The site on this glutathione peroxidase from leotiomyceta poses a mixed chemical problem. Much of it is built from loops, where the greasy side chains of leucine, methionine, valine and tryptophan lie beside lysine, arginine and exposed backbone. A binder has to cover the nonpolar surface while compensating any polar group it takes out of water.

Target sequence: MASATSFYDFSPADKKGEPFPLSSLKGKVVLVVNTASKCGFTPQFKGLESLYQSINDAHPGKFAILGFPCNQFASQDPGSNDEIQTFCAVNYGVTFPILAKVDVNGDKTEPLWKWLKSEMPGLMGMKRVKWNFEKFLISADGKVVNRWSSVTKPESLKAAIEKEIEKSKEVDSPPAPETAAEVPTEPQAQ

Starting minibinder, 64 residues: MTASDRILLMMAEYAAKKNVTLEEFIEIGKKFFPPSSLNPKDLEGFLKNMYEELMEVIKEKRRR

The predicted pose of the binder on its target:
Amino acid sequence: MASATSFYDFSPADKKGEPFPLSSLKGKVVLVVNTASKCGFTPQFKGLESLYQSINDAHPGKFAILGFPCNQFASQDPGSNDEIQTFCAVNYGVTFPILAKVDVNGDKTEPLWKWLKSEMPGLMGMKRVKWNFEKFLISADGKVVNRWSSVTKPESLKAAIEKEIEKSKEVDSPPAPETAAEVPTEPQAQ
Amino acid sequence: MTASDRILLMMAEYAAKKNVTLEEFIEIGKKFFPPSSLNPKDLEGFLKNMYEELMEVIKEKRRR
């Protein structure tokens, strides 16, 4: 979508097929995830819910997760939108929104997902979503600021998400004195 | 960059330099992402899709 410049320009369908205006999420950091109910990575729903609860306990109202069911990877999410939502709530205690099933690759790619991939290519310029549970991070002002592959556990994303939340507070607040800042460790291989 | 991202980047750079086959790429990935942390069939699906696009990216660069 050549004219789309912001996350807030999109309104993907909710589980009932009604527009879900992403402008309703202004001011929140958002994690966008393609999901599946029948995948070996489906236990990541538990990690996503734990992340959602933990961050909102510490930063009320500052973080949202949106799950987008996708059947394109080994047909691992074949059910109706209602069945998928019920499965996630019952089996993993998911409390964040699960929206309508979408395509994330190919000719029928949902417009938000086409924009996400264009704004944040993956490793070595590989743009396609590779499997279930790929993650995109959206800043509080609607920009794609990070992308993580399916193999990255949700629990490992907390620091990156909290960093984005702190940036949003700096825009809305006087700058804090810098003399008390602890410098984060540089990213390093483990 | 997460530890997983660093591993995946290393694997992609290695495959680009060493003419690695799909089977070799999958076996390398299984060593870094053991079954106790990730389901092997879904890991294989992920690695296959990554390898296929990686080979397209490499081929595209050679045409330029």

The binder meets the site with its first and third helices and nearby loops. All structures here are computed, and every verdict on binding comes from a prediction about the interface rather than a measurement. Each mutant is made from, and compared with, the best design so far, called the working design.

## Mutant 1: Asp42Glu and Glu52Phe

Following Asp42Glu and Glu52Phe, predicted affinity stays about level with that of the starting design. Both positions lie in the binder's third helix. The longer glutamate keeps the hydrogen bonds that Asp42 makes to target Gln76 and Trp131, though not the one to the backbone of target Gly40. Glu52 only grazes target Arg128, and the phenylalanine finds no steady partner. Neither mutation is kept.

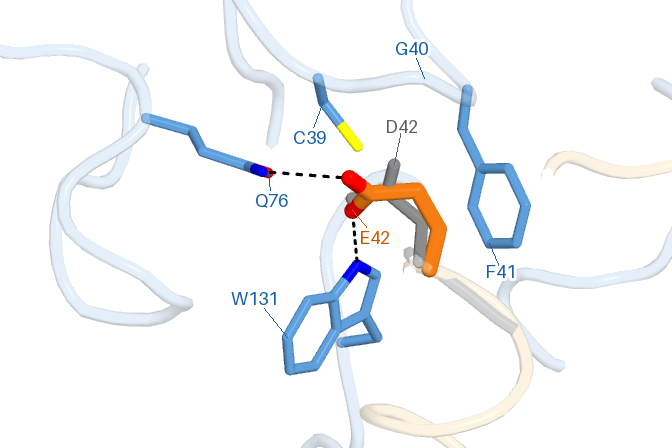
Asp42Glu beside target Gly40, Gln76 and Trp131, with the old side chain in gray, the new one in orange and target residues in blue. Throughout, dashed lines are the polar contacts of just the one model drawn; a bond that most other predictions lack is treated as absent in the text.

## Mutant 2: Asn49Met and Glu53Asp

Putting Asn49Met and Glu53Asp into the third helix weakens predicted binding. Methionine reaches target Phe73, Arg128 and Trp131 but cannot reproduce the asparagine's hydrogen bond to the backbone of target Lys130. The shorter aspartate keeps salt bridges with target Arg128 and Lys130, yet loses the bonds to the backbone of target Lys127 and Arg128. The extra packing probably fails to repay these polar losses, and the starting design stands.

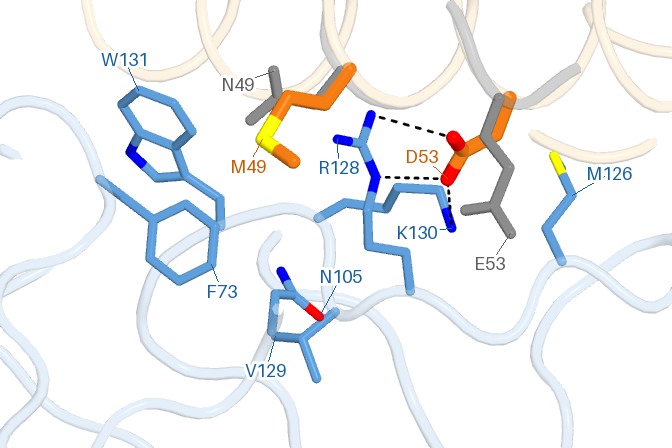
Asn49Met and Glu53Asp with target Phe73, Met126, Arg128, Lys130 and Trp131.

## Mutant 3: Asp5Asn, Arg6Tyr, Asp42Tyr and Asn49Asp

The variant with Asp5Asn, Arg6Tyr, Asp42Tyr and Asn49Asp is predicted to perform far worse than the working design. It cannot be placed reliably on the target, so its contacts are unknown. Beforehand, binder Asp5 and Arg6 make little or no contact, whereas Asp42 and Asn49 form hydrogen bonds. That makes the bulky ring at 42 and the new charge at 49 the likelier culprits, but all four mutations are discarded.

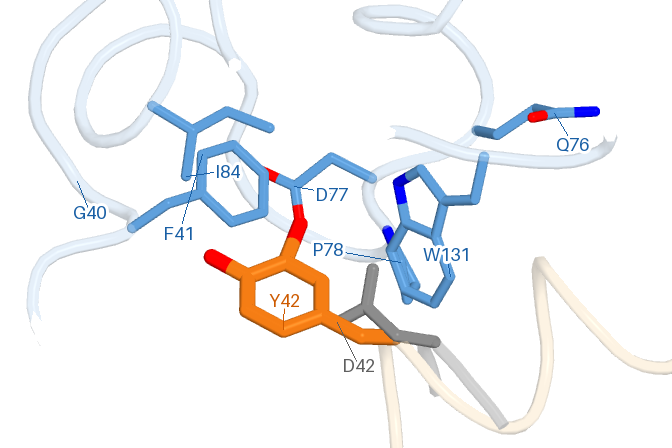
Asp42Tyr near target Gly40, Phe41, Gln76 and Trp131.

## Mutant 4: Phe46Met and Arg64Gln

With Phe46Met and Arg64Gln, the modelled interface binds better. In the third helix, Phe46 lies against target Lys130, Trp131 and Ser149 through Val151. Methionine keeps these contacts except for the two serines, and binder Asp5 now hydrogen-bonds to the side chain and backbone of target Ser149. A slimmer, flexible residue plausibly makes room for that pairing. Binder Thr2 also gains a hydrogen bond to target Thr152. Position 64 has no lasting contact in either form, so Met46 is the likelier cause. Both mutations enter the working design.

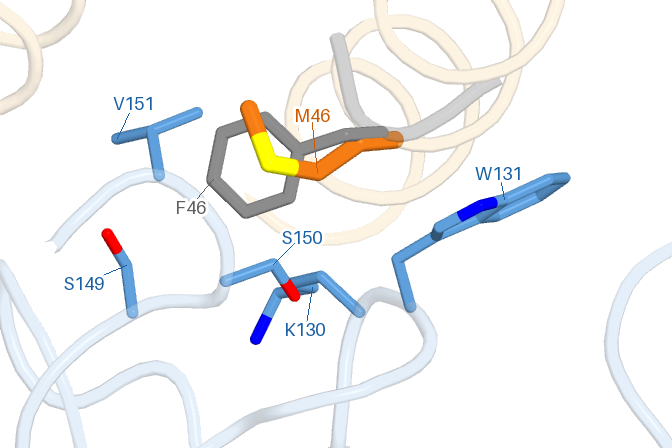
Phe46Met among target Lys130, Trp131, Ser149, Ser150 and Val151.

## Mutant 5: Ser4Asn, Ala12Leu, Phe33Ile and Glu44Lys

After Ser4Asn, Ala12Leu, Phe33Ile and Glu44Lys, computed affinity increases over the working design. In the first helix, Ala12 reaches only target Met124, while leucine spans target Leu123, Met124 and Met126, a natural match for that greasy patch. Asn4 adds a hydrogen bond to the backbone of target Val151. Ile33, in a loop, touches that valine as phenylalanine did, and position 44 stays out of contact. The binder gives up some contact with target Gly40 and Phe41. Leu12 and Asn4 both look useful, but neither is tested alone. All four mutations are carried forward.

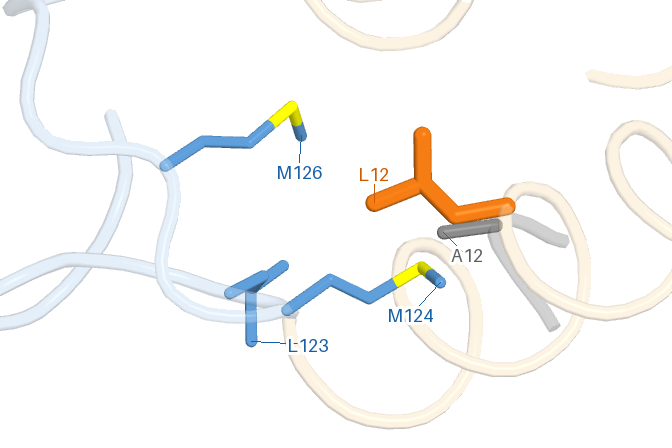
Ala12Leu facing target Leu123, Met124 and Met126.

## Mutant 6: Ser36Glu and Ser37Ile

The loop mutations Ser36Glu and Ser37Ile leave predicted binding much as it is. Glu36 turns a marginal contact into a salt bridge with target Lys153. Ile37 still rests against target Val151 and Lys153, but the serine's hydrogen bonds to target Gln44 and the Val151 backbone disappear. Gain and loss may simply cancel, and the working design is unchanged.

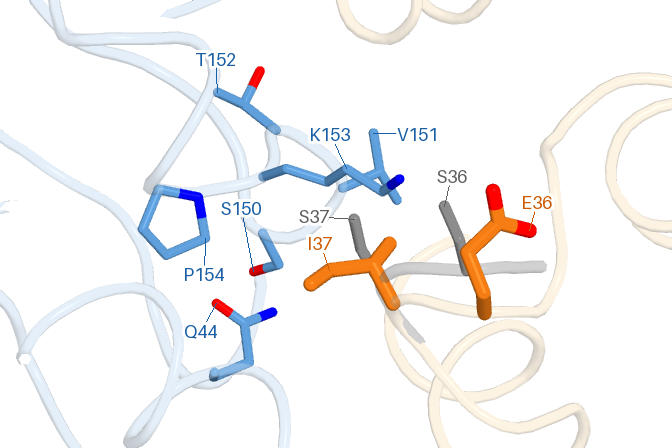
Ser36Glu and Ser37Ile beside target Gln44, Val151 and Lys153.

## Mutant 7: Leu12Phe, Asp42Asn, Leu43Arg and Val57Ala

Against the target, the combination of Leu12Phe, Asp42Asn, Leu43Arg and Val57Ala is expected to do far worse than the working design. No trustworthy bound arrangement emerges. A rigid ring at 12 may fit the target's greasy patch poorly. Binder Leu43 and Val57 hardly meet the target, so replacing them might instead disturb the binder's own packing. These are guesses, and the mutant is dropped.

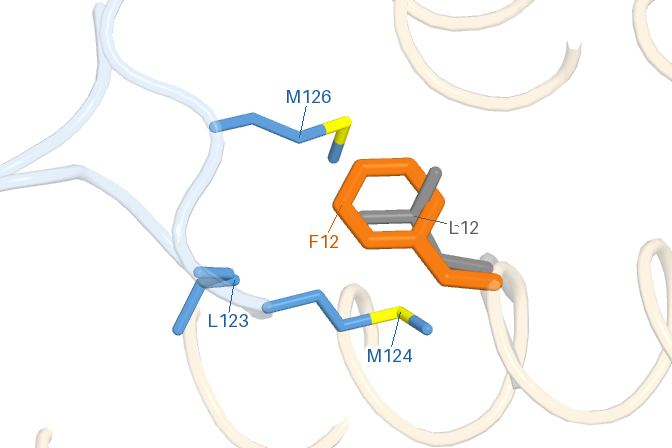
Leu12Phe with target Leu123, Met124 and Met126.

## Mutant 8: Thr2Ile and Glu53Tyr

For the Thr2Ile and Glu53Tyr variant, the interface is predicted to bind worse. Near the binder's N terminus, isoleucine adds contact with target Trp148 and Ser156 but lacks the hydroxyl for a hydrogen bond to target Thr152. Tyr53 preserves the glutamate's packing and its bond to the target Lys127 backbone, but forfeits the salt bridge to target Lys130. Binder Asp42 also loses its bond to target Trp131. Added bulk seems a poor exchange for these polar pairs, and neither mutation stays.

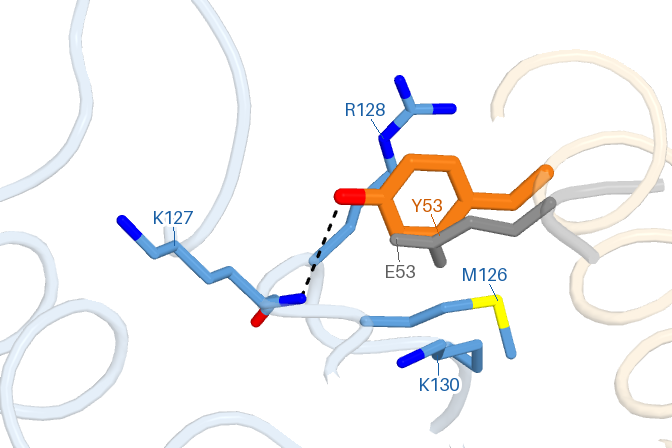
Glu53Tyr against target Met126, Lys127, Arg128 and Lys130.

## Mutant 9: Leu12Arg, Leu38Tyr, Leu43Met and Gly45Ala

Following Leu12Arg, Leu38Tyr, Leu43Met and Gly45Ala, predicted affinity falls far below that of the working design. Arg12 abandons target Leu123 and Met124 and brings a positive charge close to target Lys130. In the loop, Tyr38 trades target Ser150 and Val151 for Phe41, while binder Leu8 loses its packing. Met43 and Ala45 settle against target Val151 and Trp131, respectively, apparently too little to offset lost nonpolar cover and likely repulsion. The mutant is set aside.

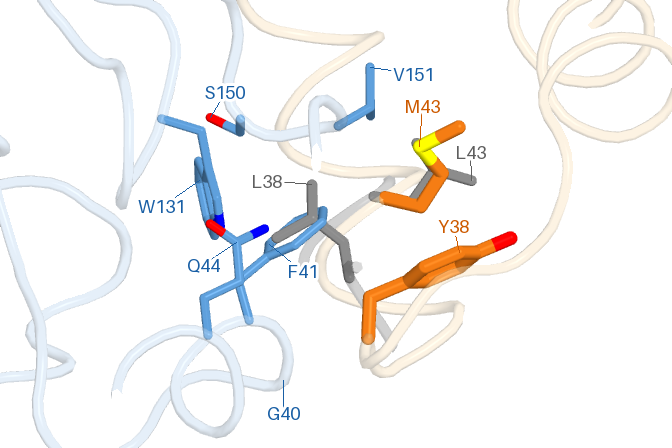
Leu38Tyr and Leu43Met near target Phe41, Trp131, Ser150 and Val151.

## Mutant 10: Met50Leu and Glu53Asp

Introducing Met50Leu and Glu53Asp leaves computed binding essentially unchanged. Leucine touches target Lys130 just as methionine does. Asp53 loses the bond to the target Lys127 backbone but forms salt bridges with both Arg128 and Lys130 of the target. Aspartate is evidently tolerable here, which casts suspicion on Asn49Met in mutant 2, although the backgrounds differ. The working design keeps Met50 and Glu53.

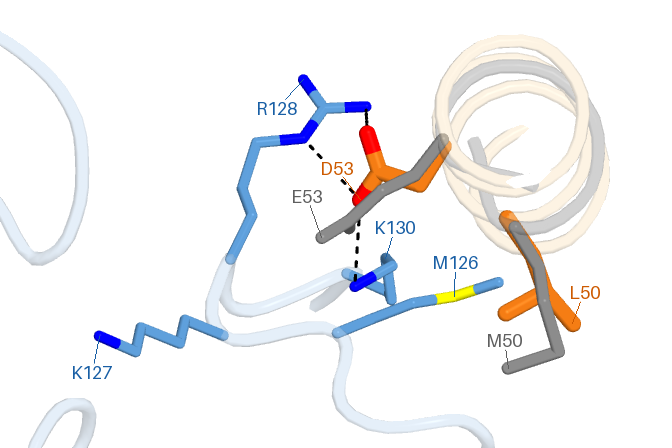
Met50Leu and Glu53Asp beside target Met126, Lys127, Arg128 and Lys130.

## Mutant 11: Leu9Val and Glu56Asp

The Leu9Val and Glu56Asp variant performs worse than the working design in the prediction. Leu9, in the first helix, only brushes target Leu123 and Met124, and valine makes steadier contact with the former. Asp56, in the third, retains the salt bridge to target Arg128. The contacts do not explain the decline, and both mutations are rejected.

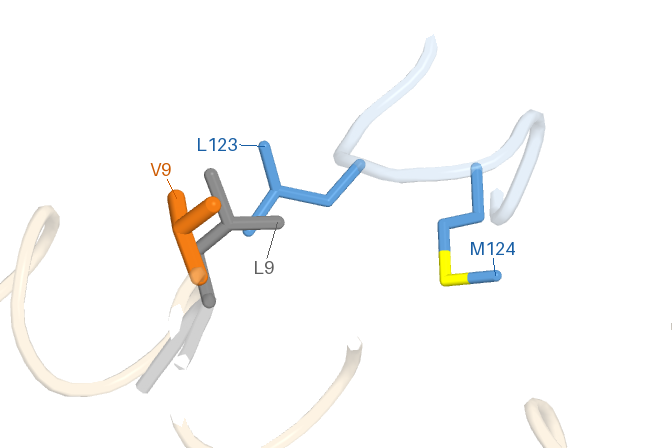
Leu9Val next to target Leu123 and Met124.

## Mutant 12: Leu8Arg, Ser37Lys, Met46Leu and Glu53Lys

With Leu8Arg, Ser37Lys, Met46Leu and Glu53Lys, the interface is predicted to bind far worse. The complex is too uncertain to read, but the old contacts suggest why. Three positive charges arrive at awkward places: position 8 faces nonpolar target Leu123 and Val151, position 37 adjoins target Lys153, and position 53 faces target Arg128 and Lys130. The effect of Leu46 cannot be separated out, and nothing is retained.

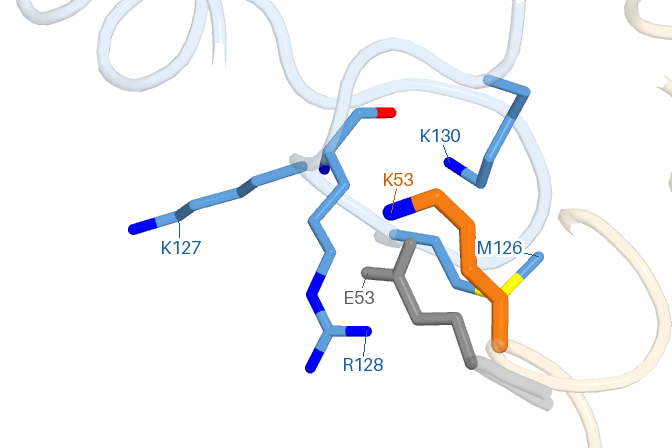
Glu53Lys near target Met126, Lys127, Arg128 and Lys130, with the variant laid onto the working design's pose.

## Mutant 13: Leu8Lys and Asn49Ser

After Leu8Lys and Asn49Ser, modelled affinity decreases sharply relative to the working design. Ser49 preserves the hydrogen bond to the target Lys130 backbone. Lys8 still touches target Leu123 but leaves target Val151 and bonds to Ser149 nearby. The binder shifts, its Thr2 parting from target Thr152 and its Asn4 losing the bond to target Val151. A charge in a nonpolar seat is the more plausible trigger. The working design stands.

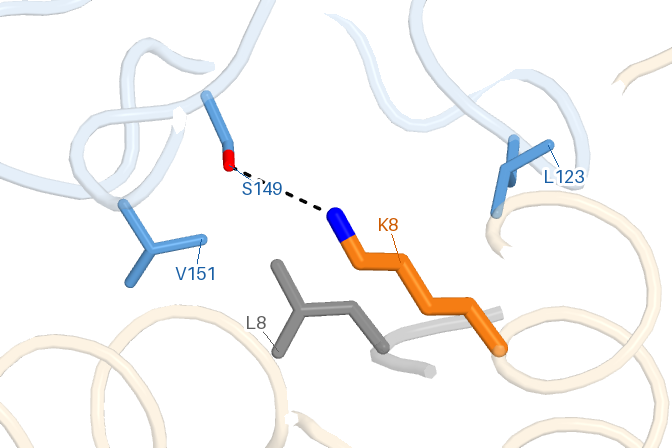
Leu8Lys among target Leu123, Ser149 and Val151.

## Mutant 14: Asn4Ile, Asp5His, Leu9Tyr and Asp42Leu

Together, Asn4Ile, Asp5His, Leu9Tyr and Asp42Leu greatly weaken predicted binding. Ile4 and Leu42 still touch target Val151 and Trp131, respectively, but their side chains cannot hydrogen-bond. His5 lies against target Trp148, giving up the aspartate's bonds to target Ser149 and Thr152. Tyr9 gains a firmer contact with target Met124, while binder Thr2 and Leu8 lose contacts. Stripping away so many hydrogen bonds probably accounts for the drop, and none of the mutations is kept.

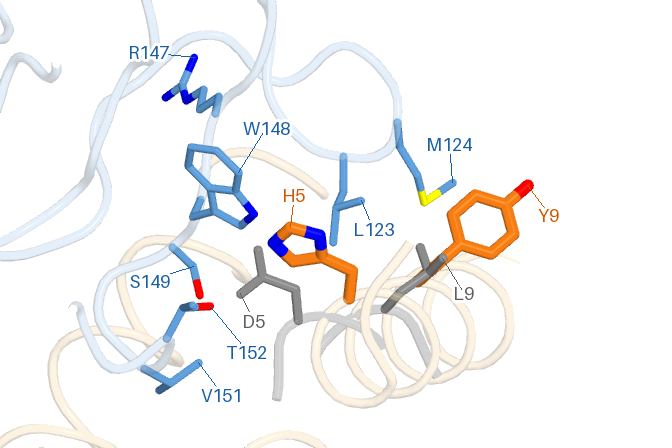
Asp5His and Leu9Tyr with target Met124, Trp148, Ser149 and Thr152.

## Mutant 15: Thr2Val and Glu53Met

The Thr2Val and Glu53Met variant is expected to fare worse against the target than the working design. Valine is nearly threonine's shape and adds contact with target Trp148, but loses the hydrogen bond to target Thr152. Met53 lies along target Arg128 and Lys130 with neither the salt bridge nor the backbone bond. As in mutant 8, polarity seems to matter at one or both positions, so Thr2 and Glu53 remain.

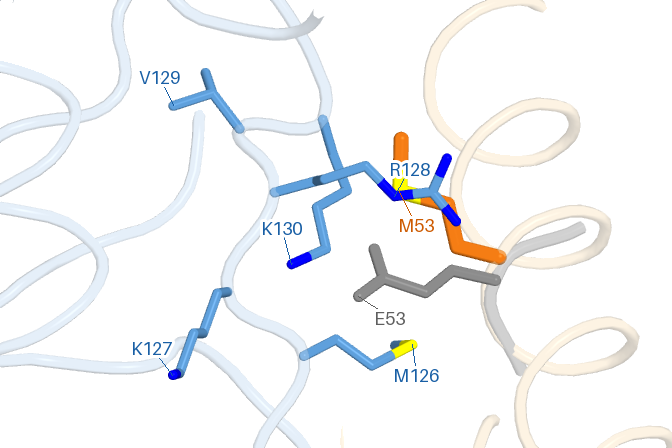
Glu53Met alongside target Met126, Lys127, Arg128 and Lys130.

## Mutant 16: Glu13Asp and Met46Phe

For Glu13Asp with Met46Phe, the computed interface binds worse. Position 13, in the first helix, only skims target Met124 with either acid. The restored ring again spreads onto target Ser149 and Ser150, and binder Asp5 loses its packing against that Ser149. This supports the crowding suggested by mutant 4, though Asp13 may contribute. Neither mutation is adopted.

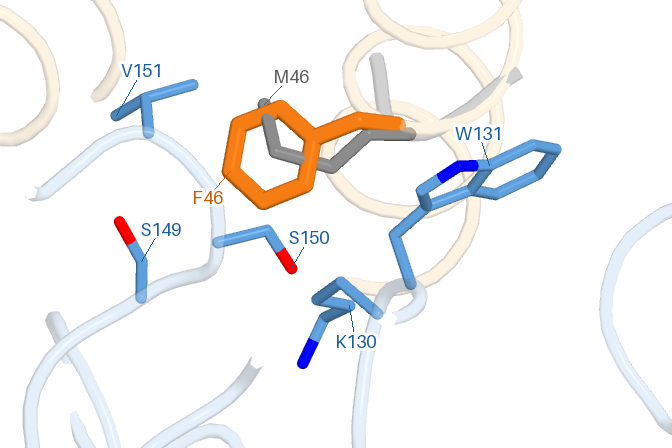
Met46Phe among target Lys130, Trp131, Ser149, Ser150 and Val151.

## The resulting design

The best design is mutant 5, which carries Ser4Asn, Ala12Leu, Phe33Ile, Glu44Lys, Phe46Met and Arg64Gln. It is predicted to bind far better than the start, and its interface is modelled with confidence.

Final sequence: MTANDRILLMMLEYAAKKNVTLEEFIEIGKKFIPPSSLNPKDLKGMLKNMYEELMEVIKEKRRQ

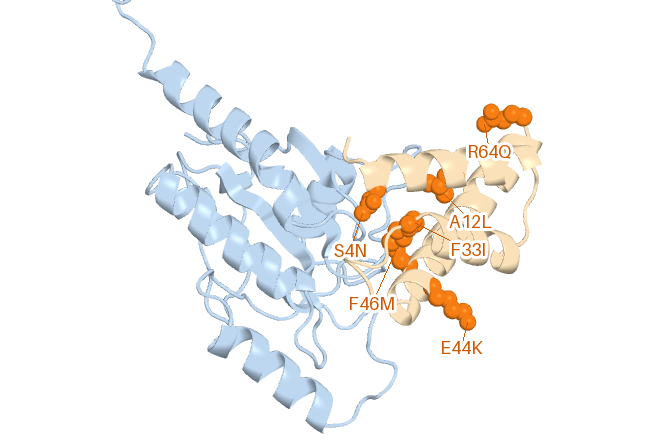
The final complex, with the target in pale blue, the binder in pale orange and side chains that differ from the start as orange spheres.

## What this target wants

The predictions favor aliphatic side chains over the target's nonpolar surface. Binder Leu8 and Leu12 between them cover target Leu123, Met124, Met126 and Val151, helped by Ile33, Leu38 and Leu54 of the binder. At position 46, beside target Trp131, methionine appears preferable to phenylalanine.

Around this core, they favor specific polar partners. Binder Thr2, Asn4, Asp5 and Ser37 hydrogen-bond to the target stretch from Ser149 to Thr152, binder Asp42 to target Trp131, and binder Asn49 to the target Lys130 backbone. Acids at binder positions 53 and 56 answer target Lys130 and Arg128, with aspartate apparently acceptable at 53.

The changes to avoid are positive charges at positions 8 and 12, loss of the acid at 53, and trading hydrogen bonds for greasy bulk. Because every mutant combines mutations, these preferences remain inferences, firmest where several mutants agree.